# Side-chain replacements in an antibody Fv against a DUF1828 domain-containing protein

The target, a DUF1828 domain-containing protein: MKTLNGKHGKLEKRRIWDVNKDMAKEIRFFASVLSCYTENDVLTIGIGNDPILPDRYLIISRFDDGEIDDSIGIQTYISEIEVANAIENIVLKKNSFTIDIKKKKENEVCARKIIINFDNIDTNLLVKYINEIFLNSSVKVIINI

The starting Fv, with its heavy and light variable domains: VH: QVQLQESGPGLVKPSETLSLTCTVSGFSISDYFWHWVRQAPGKGLEWLGVIFEDGVTFYNTPFTSRLTISVDTSKNQFSLKLSSVTAADTAVYYCARGAGGQIDHWGQGTLVTVSS VL: EIVLTQSPDFQSVTPKEKVTITCRASQSVGRSLHWYQQKPDQSPKLLIKHANQLESGIPSRFSGSGSGTDFTLTINSLEAEDAATYYCQQHYDLPFTFGQGTKLEIK

A model of the two together, with the target as the first chain:
Amino acid sequence: MKTLNGKHGKLEKRRIWDVNKDMAKEIRFFASVLSCYTENDVLTIGIGNDPILPDRYLIISRFDDGEIDDSIGIQTYISEIEVANAIENIVLKKNSFTIDIKKKKENEVCARKIIINFDNIDTNLLVKYINEIFLNSSVKVIINI
Amino acid sequence: QVQLQESGPGLVKPSETLSLTCTVSGFSISDYFWHWVRQAPGKGLEWLGVIFEDGVTFYNTPFTSRLTISVDTSKNQFSLKLSSVTAADTAVYYCARGAGGQIDHWGQGTLVTVSS
Amino acid sequence: EIVLTQSPDFQSVTPKEKVTITCRASQSVGRSLHWYQQKPDQSPKLLIKHANQLESGIPSRFSGSGSGTDFTLTINSLEAEDAATYYCQQHYDLPFTFGQGTKLEIK
């Protein structure tokens, strides 16, 4: 288990919630860094708030393995665990990227909706990778840029 | 050419509601984030709050009970209401456009004086 | 809430000199730090975005550097029209915050 400045216990307490509570299941952060790449046939979108040690980030990846929806994973800084087949919808706008999480996966992702507000990123590259990652998937994709 | 113009009463009585409107021209209000920032005479800039393009608002902590920011997309306007004002709310009020995290366009500012 | 502390509060400077203004954040803000110029009786104007990116139309004598907690605005050859108050602002977390300002006057 990795800790930063001995703050491990504080990180474990962040955004923990019970499914029976009406807590903020929406996370929002600002991002200024985009990294899209393909490595060993794995397509990856990384978006976060720092180029080196982001403490606010989202990672979406697609593996060339098995059923398409099960090959698409998402991870955020909240749970730090990649969750497969968790994305219901995505919407890309000029200054925001919104991800709706499937109800049945909300506890594993620790969110129902993720909103990333951004500037200073290569939106054309992001569009390219969104189209490739979600190609032939069940995920609803809306791009309004 | 992007233009932001504040409008509203320059004098407000204590305990009443300060109400301002920002008229936006040159682009659609639905595409950006919209801020209110104020500056008391001789003082620095104080961030009041933002409304995001999806209608979600966030207000600075001292203002969470008194501040409302709203958008009228049909008029390409956004507004500020600050209730229960005191002399401490006397300031120049700026409306501003956010492009992501930076504020890239500012209105000219309007002085609001709270006095009986 | 992230506090931004600028230094100095005030500086009287001679034209053509190099001026350095600092902004220190109470926690890391990555590169999510911007600089604004406010001339007397005017609205603020964006100078530098994301720590070191010069906004379009801003003279090249302005530059920014830093990441994390320590940031610097530099004016390499000060001109008379640079007399203004300078503010840093972070957007790393809500609420957004401004530094208290640095006022530059020209001798």

The site combines strands and loops of the target. The strands present Arg28, Phe30, Ser96 and Asn117, while the loops supply Lys94 and Asn95, Asp119 and Asn120, and a stretch from Asn49 to Arg56. In the starting model, the heavy chain covers the side bearing target Arg28 and Lys94, the light chain reaches target Asp55 and Asn120, and both meet at target Phe30.

Residues are numbered sequentially along each chain, not by an antibody scheme. Every structure and binding outcome here comes from computation, not from experiment. Each mutant is built on and compared with the reference, meaning the best design so far, which at first is the starting Fv.

## Heavy CDR1 and CDR2

Heavy Asp31→Tyr greatly reduces predicted binding. In the reference, this CDR1 aspartate lies against target Lys94 and forms a salt bridge with it. Tyrosine removes the negative charge and adds a bulky ring, either of which could be costly. The mutant cannot be placed reliably on the target, so its contacts are unknown, and the aspartate stays.

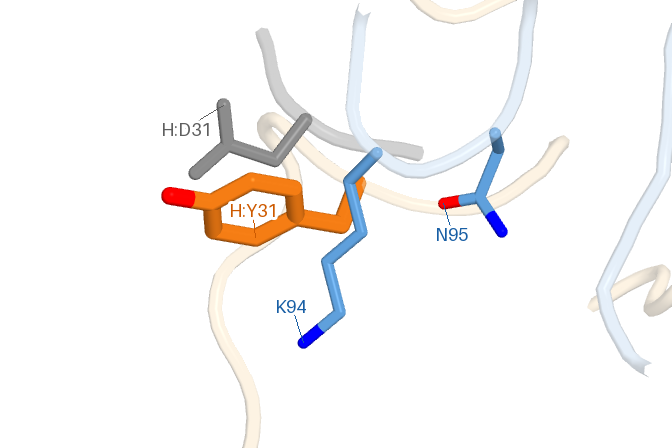
Heavy Asp31→Tyr near target Lys94 and Asn95, with the old side chain in gray, the new one in orange and target residues in blue. The close-ups each come from a single predicted structure, whose polar contacts are dashed; the text follows the consensus of the predictions, so the two can differ.

With heavy Phe52→Asp, the Fv is expected to be a much weaker binder. The CDR2 phenylalanine rests against target Arg28, Phe30 and Asn117, offering a broad face that suits both an aromatic neighbour and the flat end of an arginine. A small, charged aspartate probably cannot stand in for that surface, although there is no dependable model of the mutant complex to check.

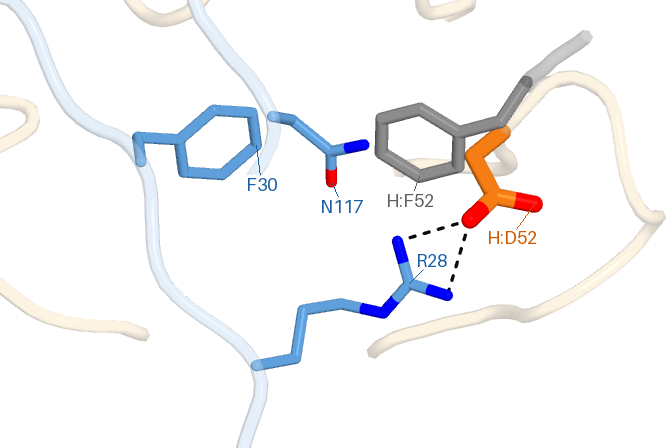
Heavy Phe52→Asp with target Arg28, Phe30 and Asn117.

Heavy Asp54→Tyr, in the same loop, is predicted to destabilize the complex severely. The aspartate forms a salt bridge with target Arg28, which a neutral tyrosine cannot do. How this mutant would sit is uncertain, but losing the charge pair is a plausible cause. The starting Fv remains the reference.

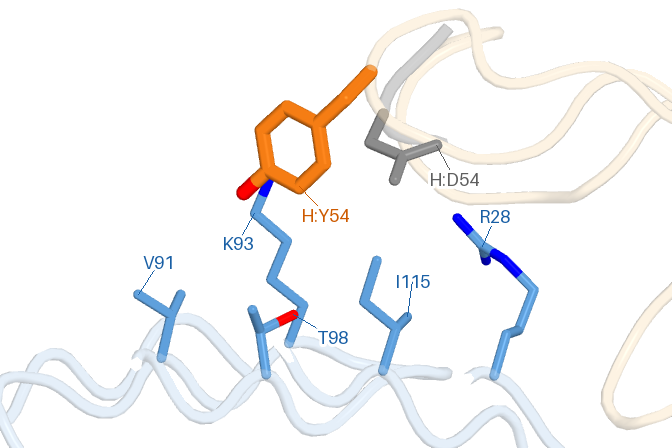
Heavy Asp54→Tyr among target Arg28, Val91, Lys93, Thr98 and Ile115.

## Heavy CDR3 and light CDR1

Heavy Gly100→Ala leaves predicted binding essentially unchanged. The CDR3 glycine only grazes target Phe30, Asn95, Phe118 and Asp119, whereas alanine settles against Asp119. There seems to be room for a methyl group but little to gain from it, so the glycine is kept.

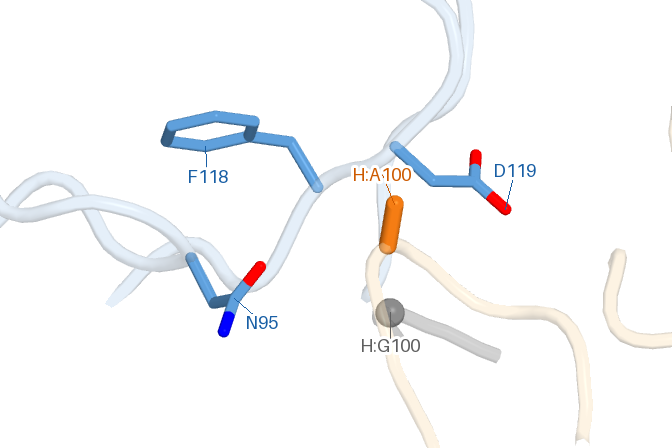
Heavy Gly100→Ala beside target Asn95, Phe118 and Asp119.

Light Gly30→Lys is expected to enhance affinity substantially. Glycine at this CDR1 position hardly reaches target Asp50. Lysine lies along target Asp50 and Asp55 and donates a hydrogen bond to the backbone of target Leu53. Next door, light Arg31 gains contact with target Pro51, while heavy Phe33 loses its contact with target Asn95. A long, positive side chain probably suits this loop because it can span the gap to the acidic residues and a backbone carbonyl. This mutant becomes the reference.

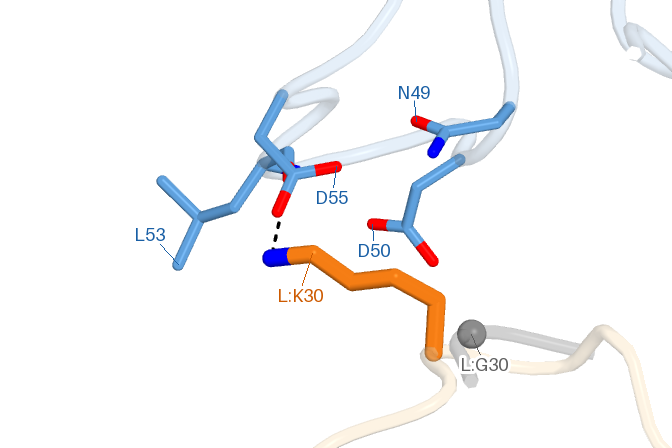
Light Gly30→Lys with target Asn49, Asp50, Leu53 and Asp55.

## Around target Phe30 and the flanking loops

Combining heavy Asp31→Asn with heavy Gly101→Glu reduces predicted binding. Heavy Asn31 gives up the packing and salt bridge with target Lys94 and merely brushes target Asn95. Heavy Glu101 makes fuller contact than the glycine does, leaning on target Phe30 and forming a backbone hydrogen bond to target Asp119.

Elsewhere, heavy Val56 meets target Arg28, and heavy Phe58 meets target Trp17 and Val19. However, heavy Glu53 loses a hydrogen bond to target Asn117, and packing is lost between light Lys30 and target Asp50 and between light His50 and target Asn120. The missing salt bridge would fit the earlier tyrosine result at heavy position 31, but the two replacements cannot be judged separately. Neither is retained.

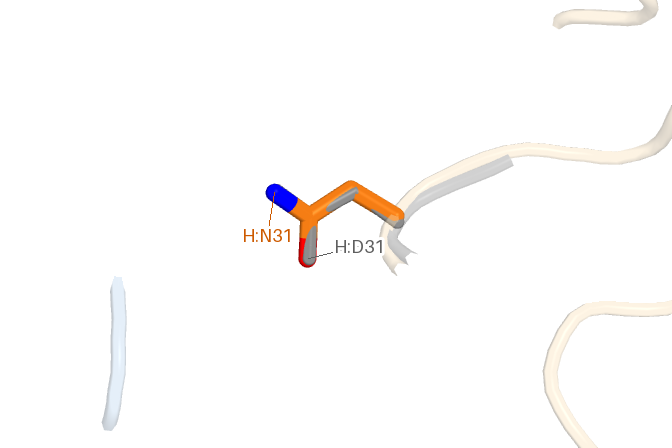
Heavy Asp31→Asn, with the old binder superimposed on the new pose and no target residue near enough to draw.

The mutant carrying heavy Phe52→Thr and light Arg31→Trp is expected to be a far weaker binder. It lacks the ring that covers target Arg28, Phe30 and Asn117, along with the arginine that pairs with target Asp50 and rests on target Pro51. No trustworthy pose emerges. Losing the phenylalanine could be enough, given the aspartate result at that position, but the tryptophan may contribute too. The reference stands.

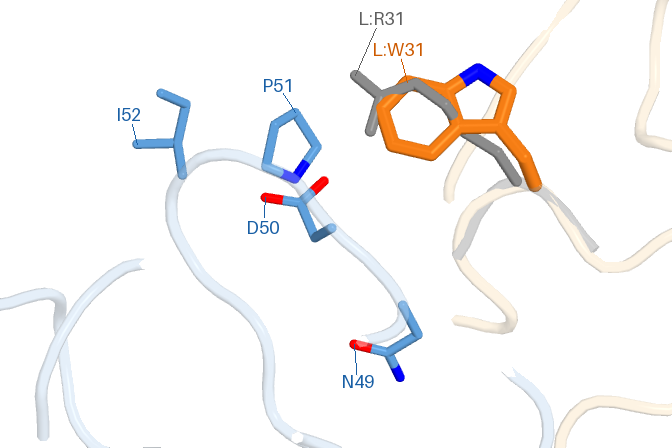
Light Arg31→Trp next to target Asn49, Asp50, Pro51 and Ile52.

Heavy Gly100→Val is expected to reduce affinity. Valine presses against target Phe30, Asn117, Phe118 and Asp119, a surface that glycine only skims, and heavy Phe33 regains contact with target Asn95. More contact need not mean a better fit. Since alanine is tolerated, the branched side chain may crowd the space or strain the CDR3 backbone, and it is not carried forward.

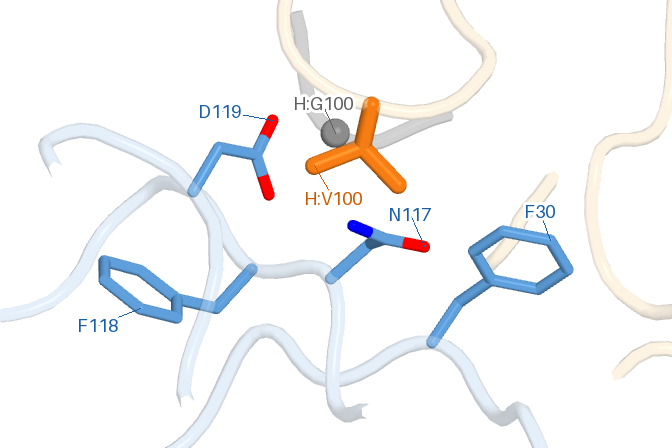
Heavy Gly100→Val with target Phe30, Asn117, Phe118 and Asp119.

For heavy Phe33→Asn, predicted binding is improved. The CDR1 phenylalanine lies against target Asn117, whereas the asparagine has no consistent contact with the target. Heavy Val56 now reaches target Arg28, and heavy Glu53 loses its hydrogen bond to target Ser96. These contacts do not readily explain the gain, though removing a large ring may let neighbouring residues settle. Heavy Asn33 joins light Lys30 in the new reference.

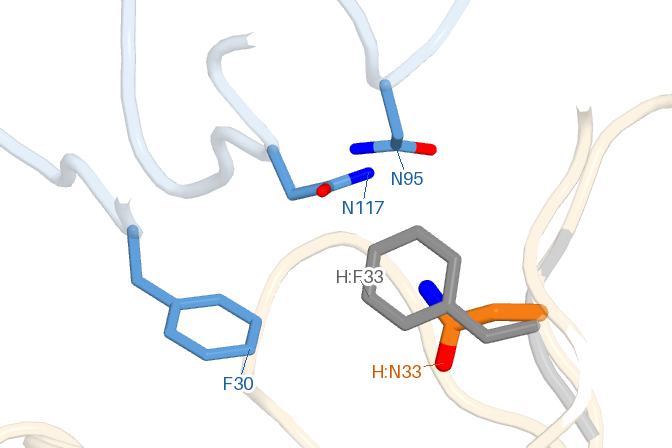
Heavy Phe33→Asn near target Phe30, Asn95 and Asn117.

Heavy Gly100→Ile is predicted to destabilize the complex strongly. Like valine, it turns glancing contact into packing against target Phe30, Asn117, Phe118 and Asp119. Heavy Glu53 recovers its hydrogen bond to target Ser96, but heavy Val56 comes away from target Arg28, and light His50 from target Asn120. Although their backgrounds differ, the alanine, valine and isoleucine mutants suggest a penalty that grows with bulk. Glycine stays.

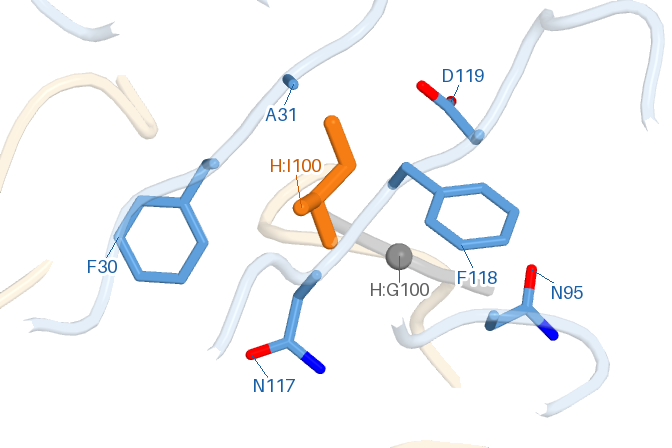
Heavy Gly100→Ile among target residues including Phe30, Asn117, Phe118 and Asp119.

## Light CDR1 and the CDR3 loops

Together, light Lys30→Trp and light Tyr92→Trp sharply reduce predicted binding. Light Trp30 contacts target Val33, Asp50 and Pro51 but lacks the lysine's hydrogen bond to the target Leu53 backbone. In CDR3, light Trp92 lies against target Asn49, Asp50 and Asp55 without the tyrosine's hydrogen bonds to target Asp55 and Arg56.

The Fv also shifts on the target. Heavy Glu53 gains a salt bridge to target Arg28 as heavy Val56 leaves that residue, and light Arg31 loses its salt bridge to target Asp50. Large rings appear to be a poor substitute for polar interactions along this charged loop, though each replacement's share is unknown. Both are dropped.

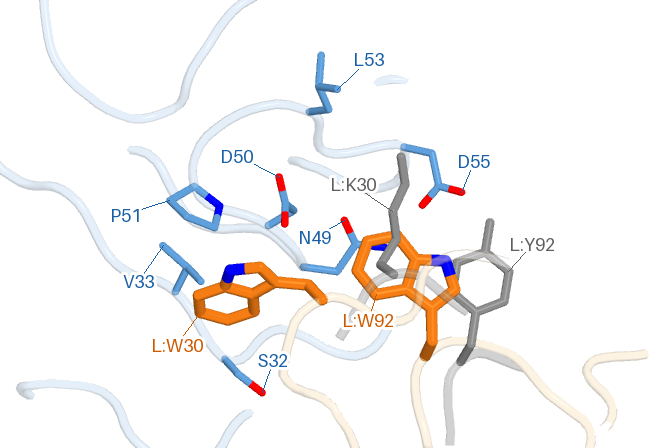
Light Lys30→Trp and Tyr92→Trp with target residues including Val33, Asn49, Asp50, Pro51, Leu53 and Asp55.

Heavy Gly100→Asp plus light His91→Arg is expected to reduce affinity greatly. In the reference, the glycine sits close to target Asp119 and the histidine rests on target Phe30. The aspartate could bring like charges together, while the arginine could force a long, charged group against the aromatic ring. Both ideas are conjecture, as the mutant has no reliably modelled binding mode, and the reference is kept.

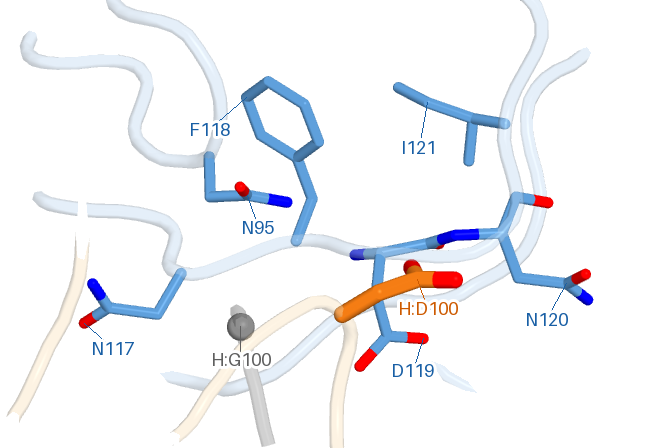
Heavy Gly100→Asp overlaid on the earlier design's pose, with target Asn95 and Asn117 through Ile121.

Light Arg31→Ser with light His91→Phe is expected to give a stronger binder. The serine trades the arginine's salt bridge to target Asp50 and contact with target Pro51 for side-chain and backbone hydrogen bonds to Asp50. Light Phe91 only skirts target Phe30 and Ser32, whereas the histidine sits against Phe30, so the model does not point to tighter aromatic packing. Light His50 gains a hydrogen bond to target Ser32, and heavy Val56 loses contact with target Arg28. The new hydrogen bonding may account for the gain, but neither replacement can be credited alone. Both enter the reference.

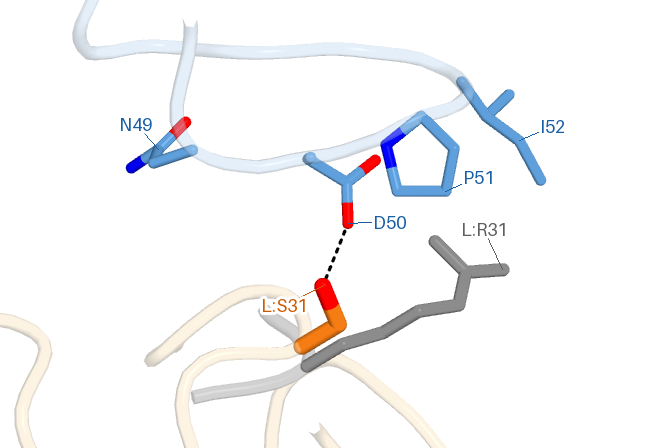
Light Arg31→Ser beside target Asn49, Asp50, Pro51 and Ile52.

## The edge at target Lys94 and Asn95

Predicted binding is about the same after heavy Ala99→Ser. Either residue at this CDR3 position makes only marginal contact with target Asn95, Phe118 and Asp119. The added hydroxyl apparently finds no partner on the target, and alanine is retained.

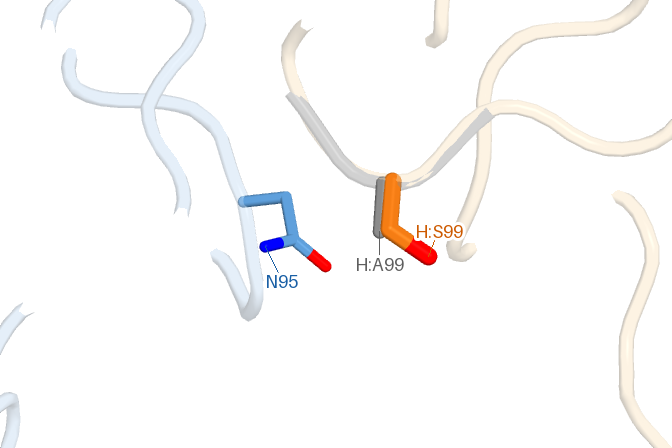
Heavy Ala99→Ser near target Asn95.

Heavy Tyr32→Leu is predicted to destabilize the complex. The CDR1 tyrosine only lightly touches target Lys94 and Asn95, and leucine makes firmer contact with Asn95. However, neighbouring heavy Asp31 loses its packing and salt bridge with target Lys94, and heavy Glu53 switches its hydrogen bond from target Asn117 to Ser96. The tyrosine may therefore help hold the aspartate in position, and it stays.

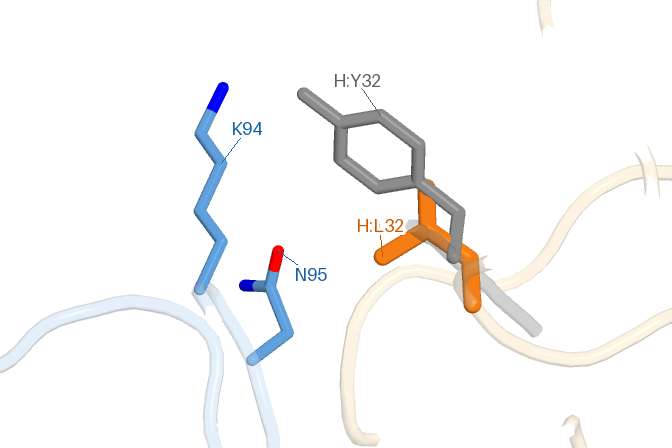
Heavy Tyr32→Leu with target Lys94 and Asn95.

## The interface as a whole

The best design carries heavy Phe33→Asn and light Gly30→Lys, Arg31→Ser and His91→Phe. Its interface is modelled with confidence, and its predicted binding is greatly improved over the starting Fv.

Its sequence is: VH: QVQLQESGPGLVKPSETLSLTCTVSGFSISDYNWHWVRQAPGKGLEWLGVIFEDGVTFYNTPFTSRLTISVDTSKNQFSLKLSSVTAADTAVYYCARGAGGQIDHWGQGTLVTVSS VL: EIVLTQSPDFQSVTPKEKVTITCRASQSVKSSLHWYQQKPDQSPKLLIKHANQLESGIPSRFSGSGSGTDFTLTINSLEAEDAATYYCQQFYDLPFTFGQGTKLEIK

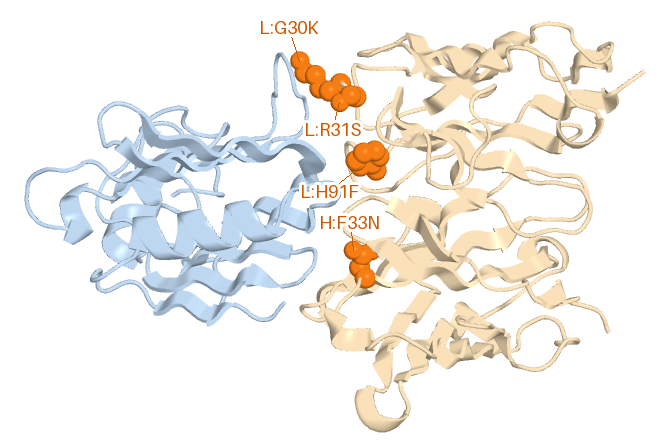
The whole final complex, with the target in pale blue, the binder in pale orange and side chains that differ from the start as orange spheres.

On the heavy chain, the predictions favor acidic residues at positions 31 and 54, opposite target Lys94 and Arg28, with Tyr32 kept beside the former. They also favor an aromatic ring at heavy 52, which joins light Leu94 and Phe96 around target Phe30. Asparagine is preferred to phenylalanine at heavy 33. Heavy 100 is best left as glycine or alanine, next to where the heavy Gly101 backbone and heavy Gln102 hydrogen-bond to target Asp119.

On the light chain, the predictions favor polar partners for the target loop from Asp50 to Arg56: lysine at light 30, serine at light 31 (assessed only together with light Phe91) and tyrosine at light 92. Light His50 and Gln53 extend the hydrogen bonding to target Ser32, Asp119 and Asn120. The changes to avoid are those that break the heavy-chain salt bridges, remove the ring at heavy 52, add branched bulk at heavy 100, or put tryptophan at both light 30 and 92.